The target is an ASCH domain-containing protein from an uncultured Desulfovibrio species, or possibly one domain of it: MIYPVISIRQPWAALILLGLKDIENRSWPLPDAYVGVPILLHSSKASRFDPQSINREAHRRGMCILPCDARHVARTGCILGAIVFDGCQGNFGTPQSRWCDEDALFWWHIQEVTRLPQPIPASGHLRFWTFDLV

The starting binder is a nanobody of 116 residues: EVKLVESGGGLVQPGGSLRLSCAASGSISSFYRIGWYRQTPGKQRDLVADILLGVITKYGDSVKGRFTISRDNTKNTVYLQMNSLKPEDTAVYYCYGARKLNDDYWGQGTQVTVSS

Folding the sequences together gives this model.
Amino acid sequence: MIYPVISIRQPWAALILLGLKDIENRSWPLPDAYVGVPILLHSSKASRFDPQSINREAHRRGMCILPCDARHVARTGCILGAIVFDGCQGNFGTPQSRWCDEDALFWWHIQEVTRLPQPIPASGHLRFWTFDLV
Amino acid sequence: EVKLVESGGGLVQPGGSLRLSCAASGSISSFYRIGWYRQTPGKQRDLVADILLGVITKYGDSVKGRFTISRDNTKNTVYLQMNSLKPEDTAVYYCYGARKLNDDYWGQGTQVTVSS
């Protein structure tokens, strides 16, 4: 089955999959075709990623991370799970989440998250791309 | 147009087994979530088991290790194998599918009764 995929940098991909981060900050609007459908979450490949940054970013927003499952979501260059967006808001009004960046043009709200049983290595692409999830 | 039809419910003694089937009139691959909920009178429907994205299985805490969900894409059917049944498993079992957020499909339900 072919699914749309979006690449997100760490630590933000991990924070989403842990159920803590409910907003994706983007400079472009979520296309209507992707509202309410499953989208695979790919963590961007990075030359440097400090897994401790997952906890630091949560703490900056008054949240705590349980230590147990962070290892599997702290990967880069992998499809790690799936998300479902329920809508998109332009940055014209009051933020509805602690995760809304003030300098982002659009806030995409995340309604559902699911982790894959095992990470799937994959190369990322800009915007939305596709992957065949057997 | 798309319909979900359950079968395989009935009366069984404690410790027994049943296999529920859910037949879809359309392709089950169009559902990113498909599975089973159950409901006892006066309570909300509870997740029993589902398959997400064809690859992720989830189970309710009370049925883990006893129930197994599977699907057969060639028969457009989802199965629930229920082993080691207990009286508290007595409920109406509903097949459930979602093609996208807020696009949900429910079967009519099949009664499962676990009793001496």
């Amino acid at each position: 089955m072919i699914y749309p995929v979006i690449s997100i940098r760490q630590p933000w991909a991990a924070l989403i999959l842990l159920g803590l981060k409910d907003i994706e900050n983007r400079s472009w609007p979520l296309p209507d075709a992707y509202v309410g459908v499953p989208i695979l979450l790919h963590s961007s490949k990075a030359s440097r990623f400090d897994p401790q940054s997952i906890n630091r970013e949560a703490h900056r927003r008054g949240m705590c991370i349980l230590p147990c499952d962070a290892r599997h979501v702290a990967r880069t260059g992998c499809i790690l799970g799936a998300i479902v967006f329920d809508g998109c808001q332009g940055n014209f009004g009051t933020p509805q989440s602690r995760w809304c960046d003030e300098d982002a043009l659009f806030w995409w709200h995340i309604q559902e998250v699911t982790r894959l049983p095992q990470p799937i290595p994959a190369s990322g692409h800009l915007r939305f791309w596709t992957f065949d999830l057997v | 147009e798309v319909k979900l039809v359950e079968s395989g419910g009935g009366l069984v003694q404690p410790g027994g087994s049943l296999r529920l089937s859910c037949a879809a009139s359309g392709s089950i691959s169009s559902f990113y979530r498909i599975g089973w909920y159950r409901q006892t009178p006066g309570k909300q429907r509870d997740l029993v088991a589902d398959i997400l994205l064809g690859v992720i299985t989830k189970y309710g805490d009370s049925v883990k290790g006893r129930f197994t969900i599977s699907r057969d894409n060639t028969k457009n059917t989802v199965y629930l194998q229920m082993n080691s049944l207990k009286p508290e498993d007595t409920a109406v079992y509903y097949c459930y599918g979602a093609r996208k957020l807020n696009d949900d499909y429910w079967g009519q339900g099949t009664q499962v009764t676990v009793s001496s």

The site is a largely hydrophobic surface formed by target strands bearing Tyr3, Val84, Asp86, Gln111, Glu112, Thr114 and Leu133, together with loop residues Gly36 to Pro38 and Leu116. The nanobody meets it with all three CDRs, and Tyr32 of its CDR1 rests against target Pro38 and hydrogen-bonds to Glu112. Numbering is sequential along each chain and follows no antibody scheme. All structures and binding effects here are computed, and none is measured. Each trial is made on the baseline, the best design up to that point.

Trial 1 is Leu101Gly, in CDR3. The binder's leucine makes a backbone-to-backbone hydrogen bond with target Gly36 and lies against Gly36, Val84, Asp86 and Gln111. Predicted affinity is greatly diminished versus the baseline. The variant cannot be placed reliably on the target, probably because glycine removes the side-chain packing and loosens the loop.

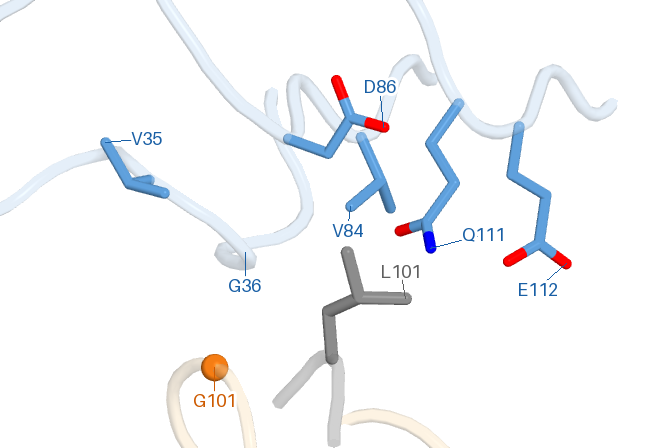
Leu101Gly near target Gly36, Val84, Asp86 and Gln111, with the old side chain in gray, the new residue in orange and target residues in blue. Throughout, dashed lines are the polar contacts of just the one model drawn; the text counts only contacts that most of the models share.

Trial 2 combines Leu53Val and Leu101Tyr. Leu53, in CDR2, touches target Tyr3, Pro38 and Leu133, while Leu101 occupies its patch beside Val84. Affinity is predicted to fall steeply. No dependable pose emerges, and either the shorter valine or the bulkier tyrosine could be responsible.

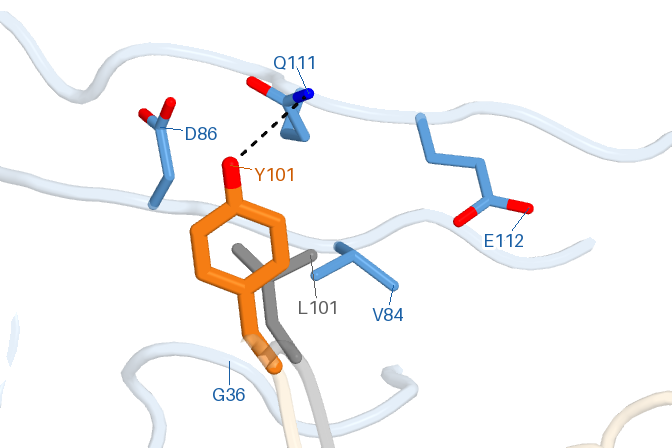
Leu101Tyr with target Gly36, Val84, Asp86 and Gln111.

Trial 3 pairs Ile56Gln, at a CDR2 residue touching target Leu116, with Leu101Thr, at the leucine beside Gly36 and Val84. This variant is expected to be a far weaker binder. Its placement is uncertain. Both substitutions put polar groups where hydrocarbon met the target, but their effects cannot be separated.

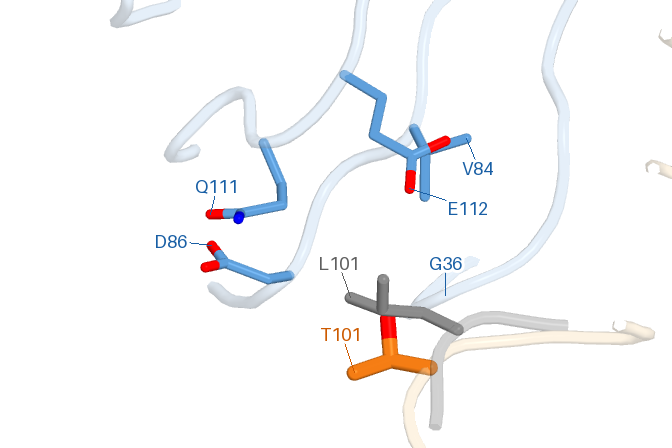
Leu101Thr laid onto the earlier design's pose, near target Gly36, Val84 and Gln111.

Trial 4 is Lys100Tyr, replacing a CDR3 lysine that lies along target Val37. Modelled affinity is much reduced. The model finds no convincing binding mode, so I can only suggest that a large, rigid ring fits poorly where a flexible, charged chain lay.

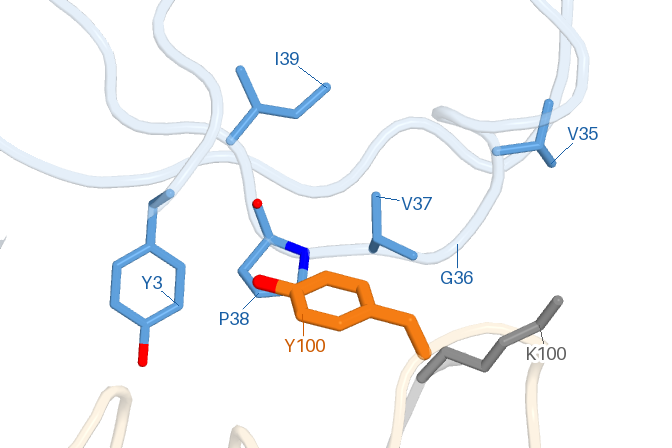
Lys100Tyr laid onto the earlier design's pose, near target Val35, Gly36, Val37 and Pro38.

Trial 5 makes Leu101Thr alone, at the leucine spanning target Gly36, Val84, Asp86 and Gln111. Predicted affinity drops sharply, again without a trustworthy pose. Threonine is probably too short and polar for this patch. It could account for trial 3 by itself, which leaves Ile56Gln unjudged.

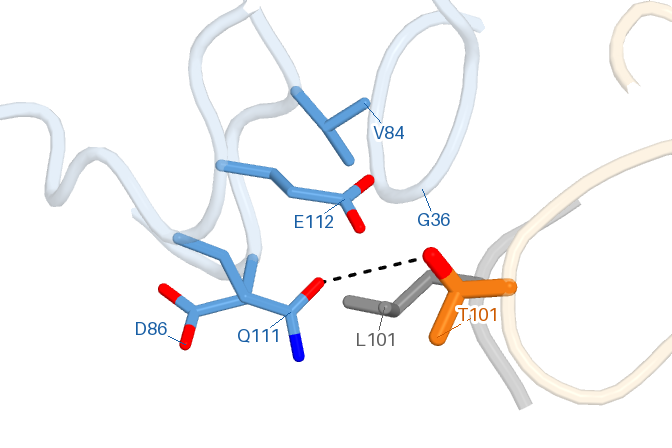
Leu101Thr with target Gly36, Val84, Asp86 and Gln111.

Trial 6 is Ile56Val, trimming the side chain that touches target Leu116. The variant is predicted to bind more strongly and becomes the baseline. Val56 keeps Leu116 and adds Thr114. Nearby, binder Leu53 gains target Ala82, while both Leu53 and binder Val55 draw away from Leu133. The smaller side chain seems to let CDR2 settle differently against the strands.

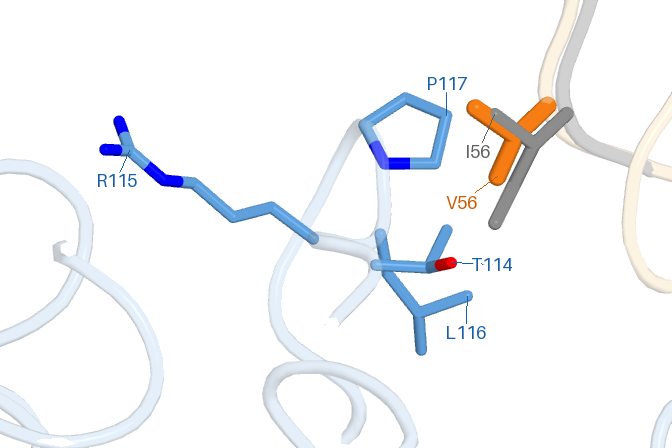
Ile56Val with target Thr114, Leu116 and Pro117.

Trial 7 is Leu101Val, at the CDR3 residue bridging target Gly36, Val84, Asp86 and Gln111. Computed affinity is far below the baseline's. Valine keeps the backbone bond and touches Gly36 and Val84, but misses Asp86 and Gln111. Binder Tyr32 also loses its bond to Glu112, Leu53 leaves Pro38, and Val56 leaves Leu116, suggesting that a short side chain here can unsettle the whole interface.

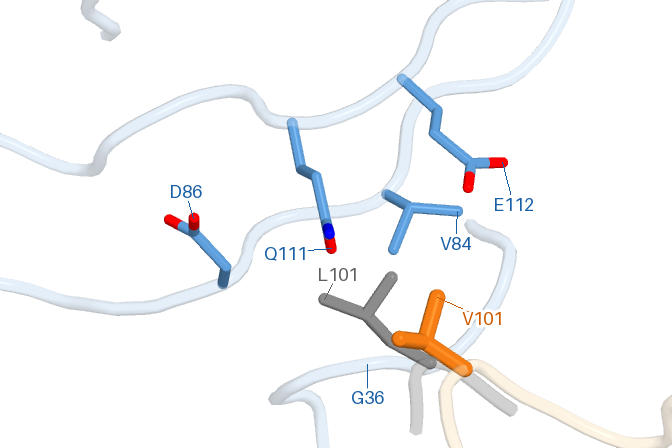
Leu101Val with target Gly36, Val84, Asp86, Gln111 and Glu112.

Trial 8 combines Val55Ser and Val56Tyr. Val55 only grazes target Leu116, Pro117, Leu133 and Val134, whereas Val56 sits against Thr114 and Leu116. Affinity is expected to decrease greatly. The complex is poorly defined. Tyrosine may crowd position 56, or serine may suit its hydrophobic surroundings badly, and the pair does not tell us which.

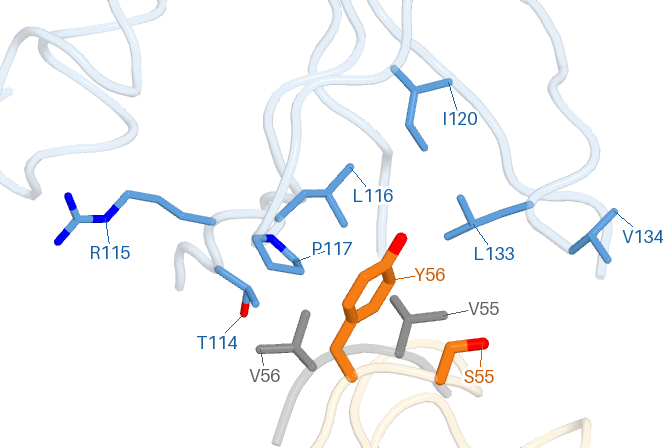
Val55Ser and Val56Tyr with target Thr114, Leu116, Pro117 and Leu133.

Trial 9 is Val55Tyr, at the valine that skims target Leu116, Pro117, Leu133 and Val134. This is a stronger predicted binder and is carried forward as the baseline. The ring makes firm contact with Leu116, Pro117 and Leu133. Binder Leu53 regains Leu133, and Val56 trades Leu116 for Pro117. Tyrosine probably covers a hydrophobic patch that valine could hardly reach.

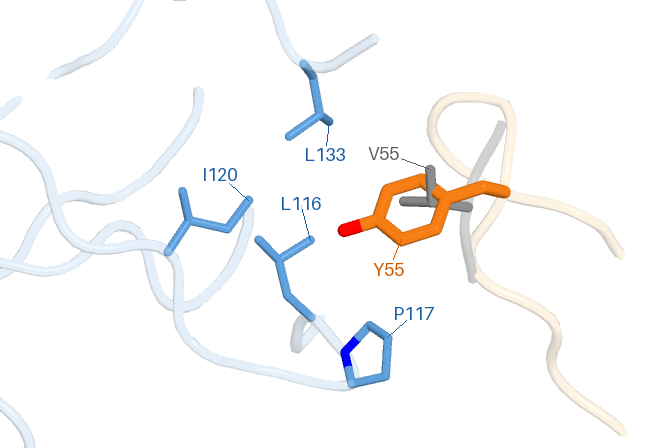
Val55Tyr with target Leu116, Pro117, Ile120 and Leu133.

Trial 10 is Leu101Ile, an isomer swap at the residue touching target Gly36, Val84, Asp86 and Gln111. Predicted affinity is diminished. Isoleucine retains the backbone bond and contact with Gly36 and Gln111, but loses Val84 and Asp86. Since the volume is the same, shape is the likely cause: isoleucine branches closer to the backbone.

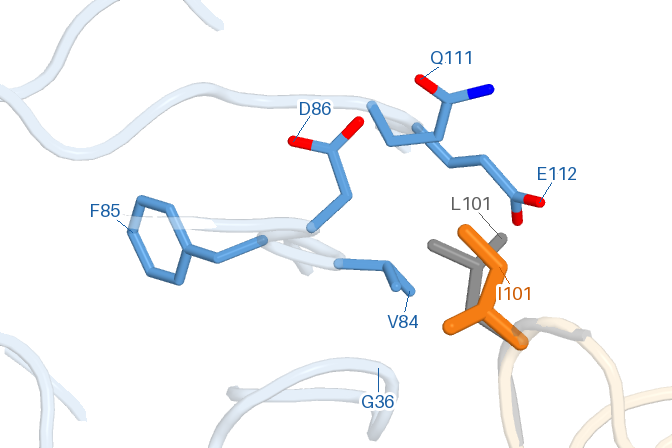
Leu101Ile with target Gly36, Val84, Asp86 and Gln111.

Trial 11 returns to Lys100Tyr on the current baseline, where the lysine still lies along target Val37. Modelled affinity decreases sharply. As before, no reliable pose is found, so the changes in CDR2 do not appear to make tyrosine acceptable here.

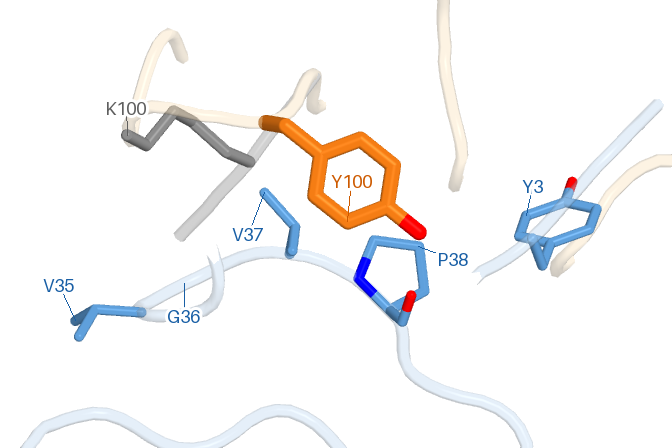
Lys100Tyr laid onto the earlier design's pose, near target Val35, Val37 and Pro38.

Trial 12 repeats Leu101Val, now with Tyr55 present and the leucine still touching target Gly36, Val84, Asp86 and Gln111. The variant is predicted to bind far more weakly. The backbone bond survives, and this time valine meets Gly36 and Gln111 but not Val84 or Asp86. In both backgrounds it appears too short to cover the whole patch.

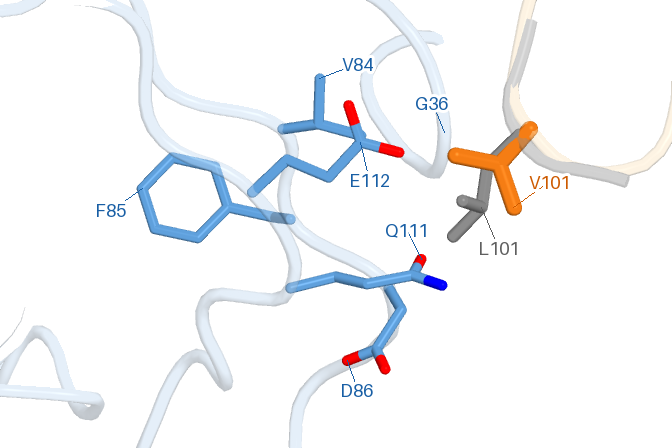
Leu101Val with target Gly36, Val84, Asp86 and Gln111.

Trial 13 makes Leu101Tyr alone, replacing the same leucine beside target Gly36 and Val84. Expected affinity is lower than the baseline's. Tyrosine keeps the backbone bond, touches Gly36, Asp86 and Gln111, and adds a hydrogen bond to Gln111, but leaves Val84. The new polar bond apparently does not make up for leucine's fit.

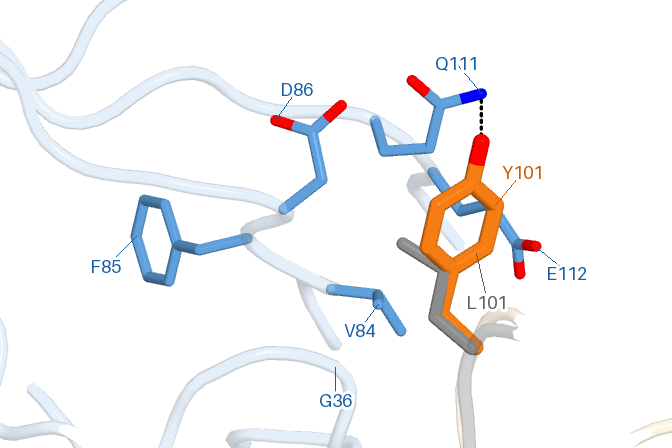
Leu101Tyr with target Gly36, Val84, Asp86 and Gln111.

Trial 14 is Tyr55His, changing the ring that covers target Leu116, Pro117 and Leu133. Predicted affinity decreases. Histidine touches Leu133 and hydrogen-bonds to the Val134 backbone, but gives up Leu116 and Pro117. Binder Leu53 loses Leu133, and Val56 shifts from Pro117 back to Leu116. A smaller, more polar ring probably buries less of this hydrophobic surface.

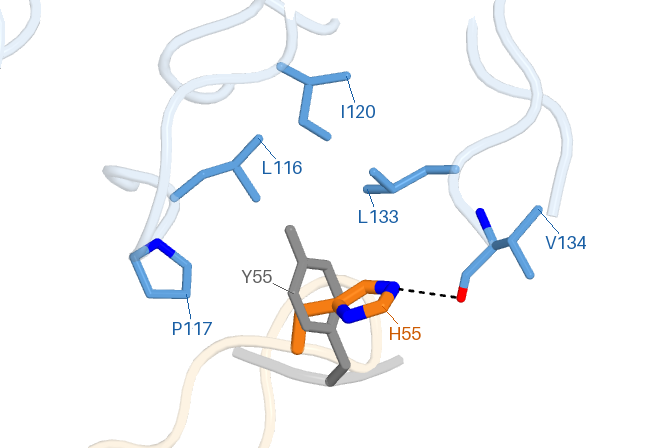
Tyr55His with target Leu116, Pro117, Leu133 and Val134.

Trial 15 makes Leu53Val alone, at the leucine nestled among target Tyr3, Pro38, Ala82 and Leu133. The model makes this a much weaker binder and cannot settle on a pose. Valine is also hydrophobic, so the likely problem is its reach into this hollow.

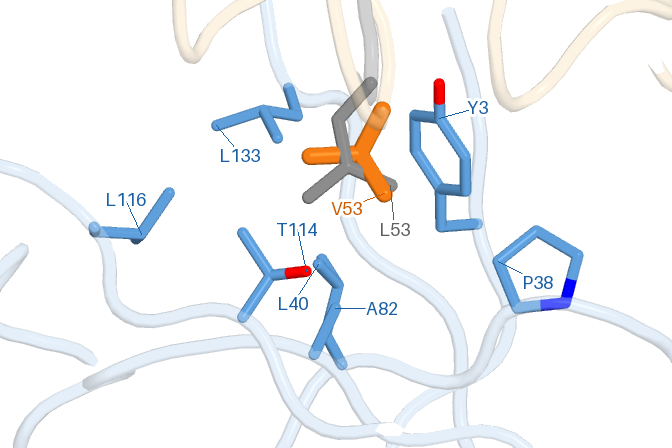
Leu53Val with target Tyr3, Pro38, Ala82 and Leu133.

Trial 16 is Leu53Pro, in the same hollow of target Tyr3, Pro38, Ala82 and Leu133. Computed affinity is greatly diminished, and the placement is again unreliable. Like valine, proline lacks leucine's reach, and it may also distort the CDR2 backbone.

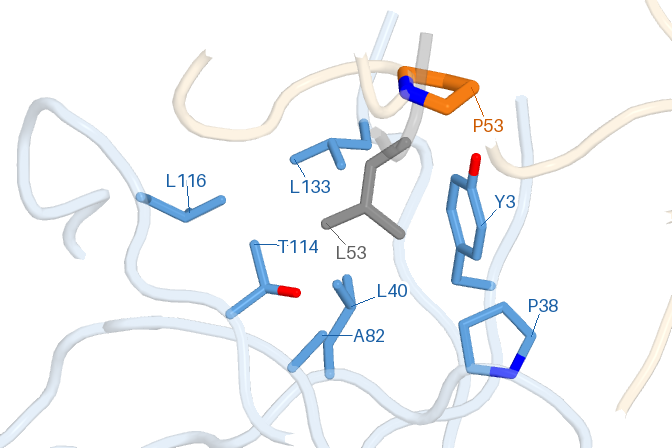
Leu53Pro laid onto the earlier design's pose, near target Tyr3, Pro38, Ala82 and Leu133.

Trial 17 combines Leu52Gln and Lys100His, whose original residues touch target Thr114 and Val37 respectively. Predicted affinity is roughly maintained, and the baseline stays as it is. Gln52 keeps contact with Thr114 and adds a hydrogen bond to it, while His100 only brushes Gly36 and Val37. A gain may offset a loss, or both substitutions may be nearly neutral.

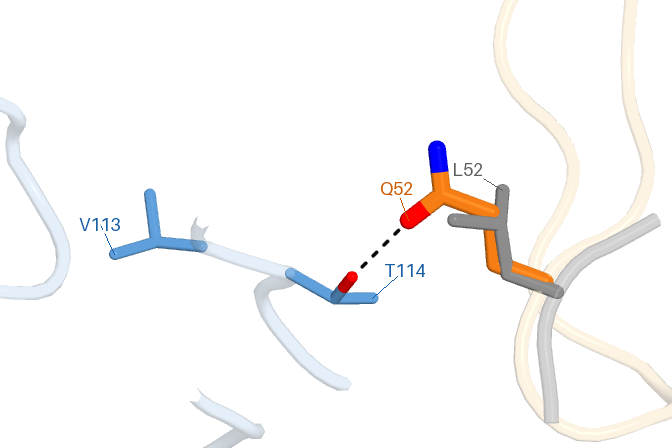
Leu52Gln with target Val113 and Thr114.

Trial 18 combines Ala98Arg and Lys100Arg in CDR3. Ala98 has no consistent contact with the target, and Lys100 lies along Val37. The variant is predicted to bind more strongly and becomes the baseline. Arg98 forms a salt bridge with target Glu112, while Arg100 keeps Val37 and hydrogen-bonds to the Val35 backbone. Both long side chains plausibly add polar contacts while preserving the packing, but neither can be credited alone.

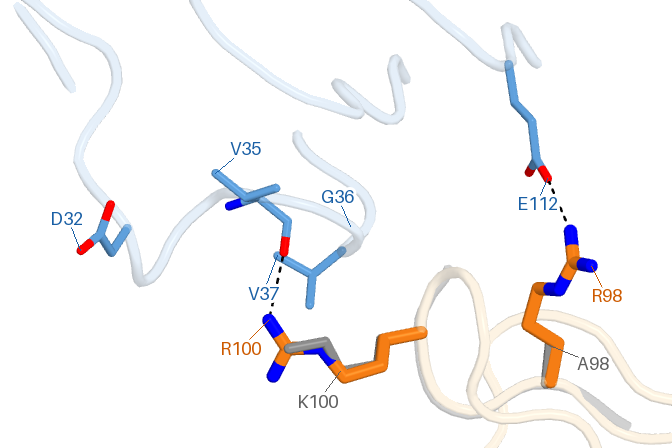
Ala98Arg and Lys100Arg with target Val35, Val37 and Glu112.

The best design overall is this last one, carrying Val55Tyr, Ile56Val, Ala98Arg and Lys100Arg. Its interface is modelled with confidence, and its predicted binding is far better than that of the starting nanobody: EVKLVESGGGLVQPGGSLRLSCAASGSISSFYRIGWYRQTPGKQRDLVADILLGYVTKYGDSVKGRFTISRDNTKNTVYLQMNSLKPEDTAVYYCYGRRRLNDDYWGQGTQVTVSS

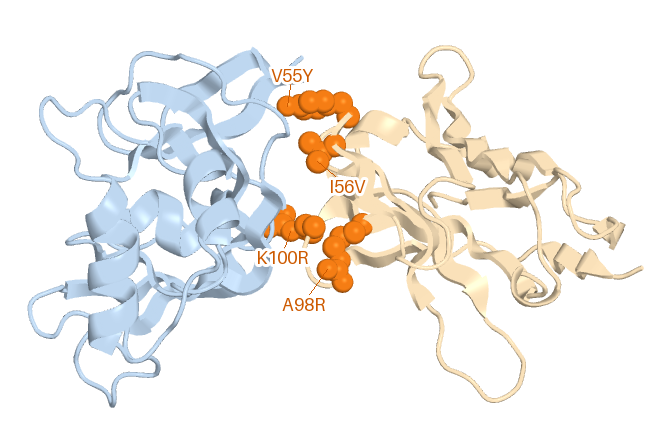
The final complex, with the target in pale blue, the binder in pale orange and side chains that differ from the start as orange spheres.

For this target, the predictions favor an interface built around two binder leucines. Leu101 spans target Gly36, Val84, Asp86 and Gln111 while its backbone bonds to Gly36, and glycine, threonine, valine, isoleucine and tyrosine all fare worse there. Leu53 fills the hollow of Tyr3, Pro38, Ala82 and Leu133, where valine and proline should be avoided. Position 55 does best with a large aromatic ring over target Leu116, Pro117 and Leu133, and position 56 with a compact valine beside Thr114. Binder Tyr32, never varied, touches Pro38 and Val84 and bonds to Glu112 in the final model.

Around this core, the predictions favor long, positively charged side chains, tested as a pair: Arg98 facing target Glu112, and Arg100 along Val35 and Val37. Position 52 may tolerate glutamine. They argue against tyrosine at 100, against serine at 55 combined with tyrosine at 56, and against giving up hydrophobic fit at 55 or 101 for an extra hydrogen bond.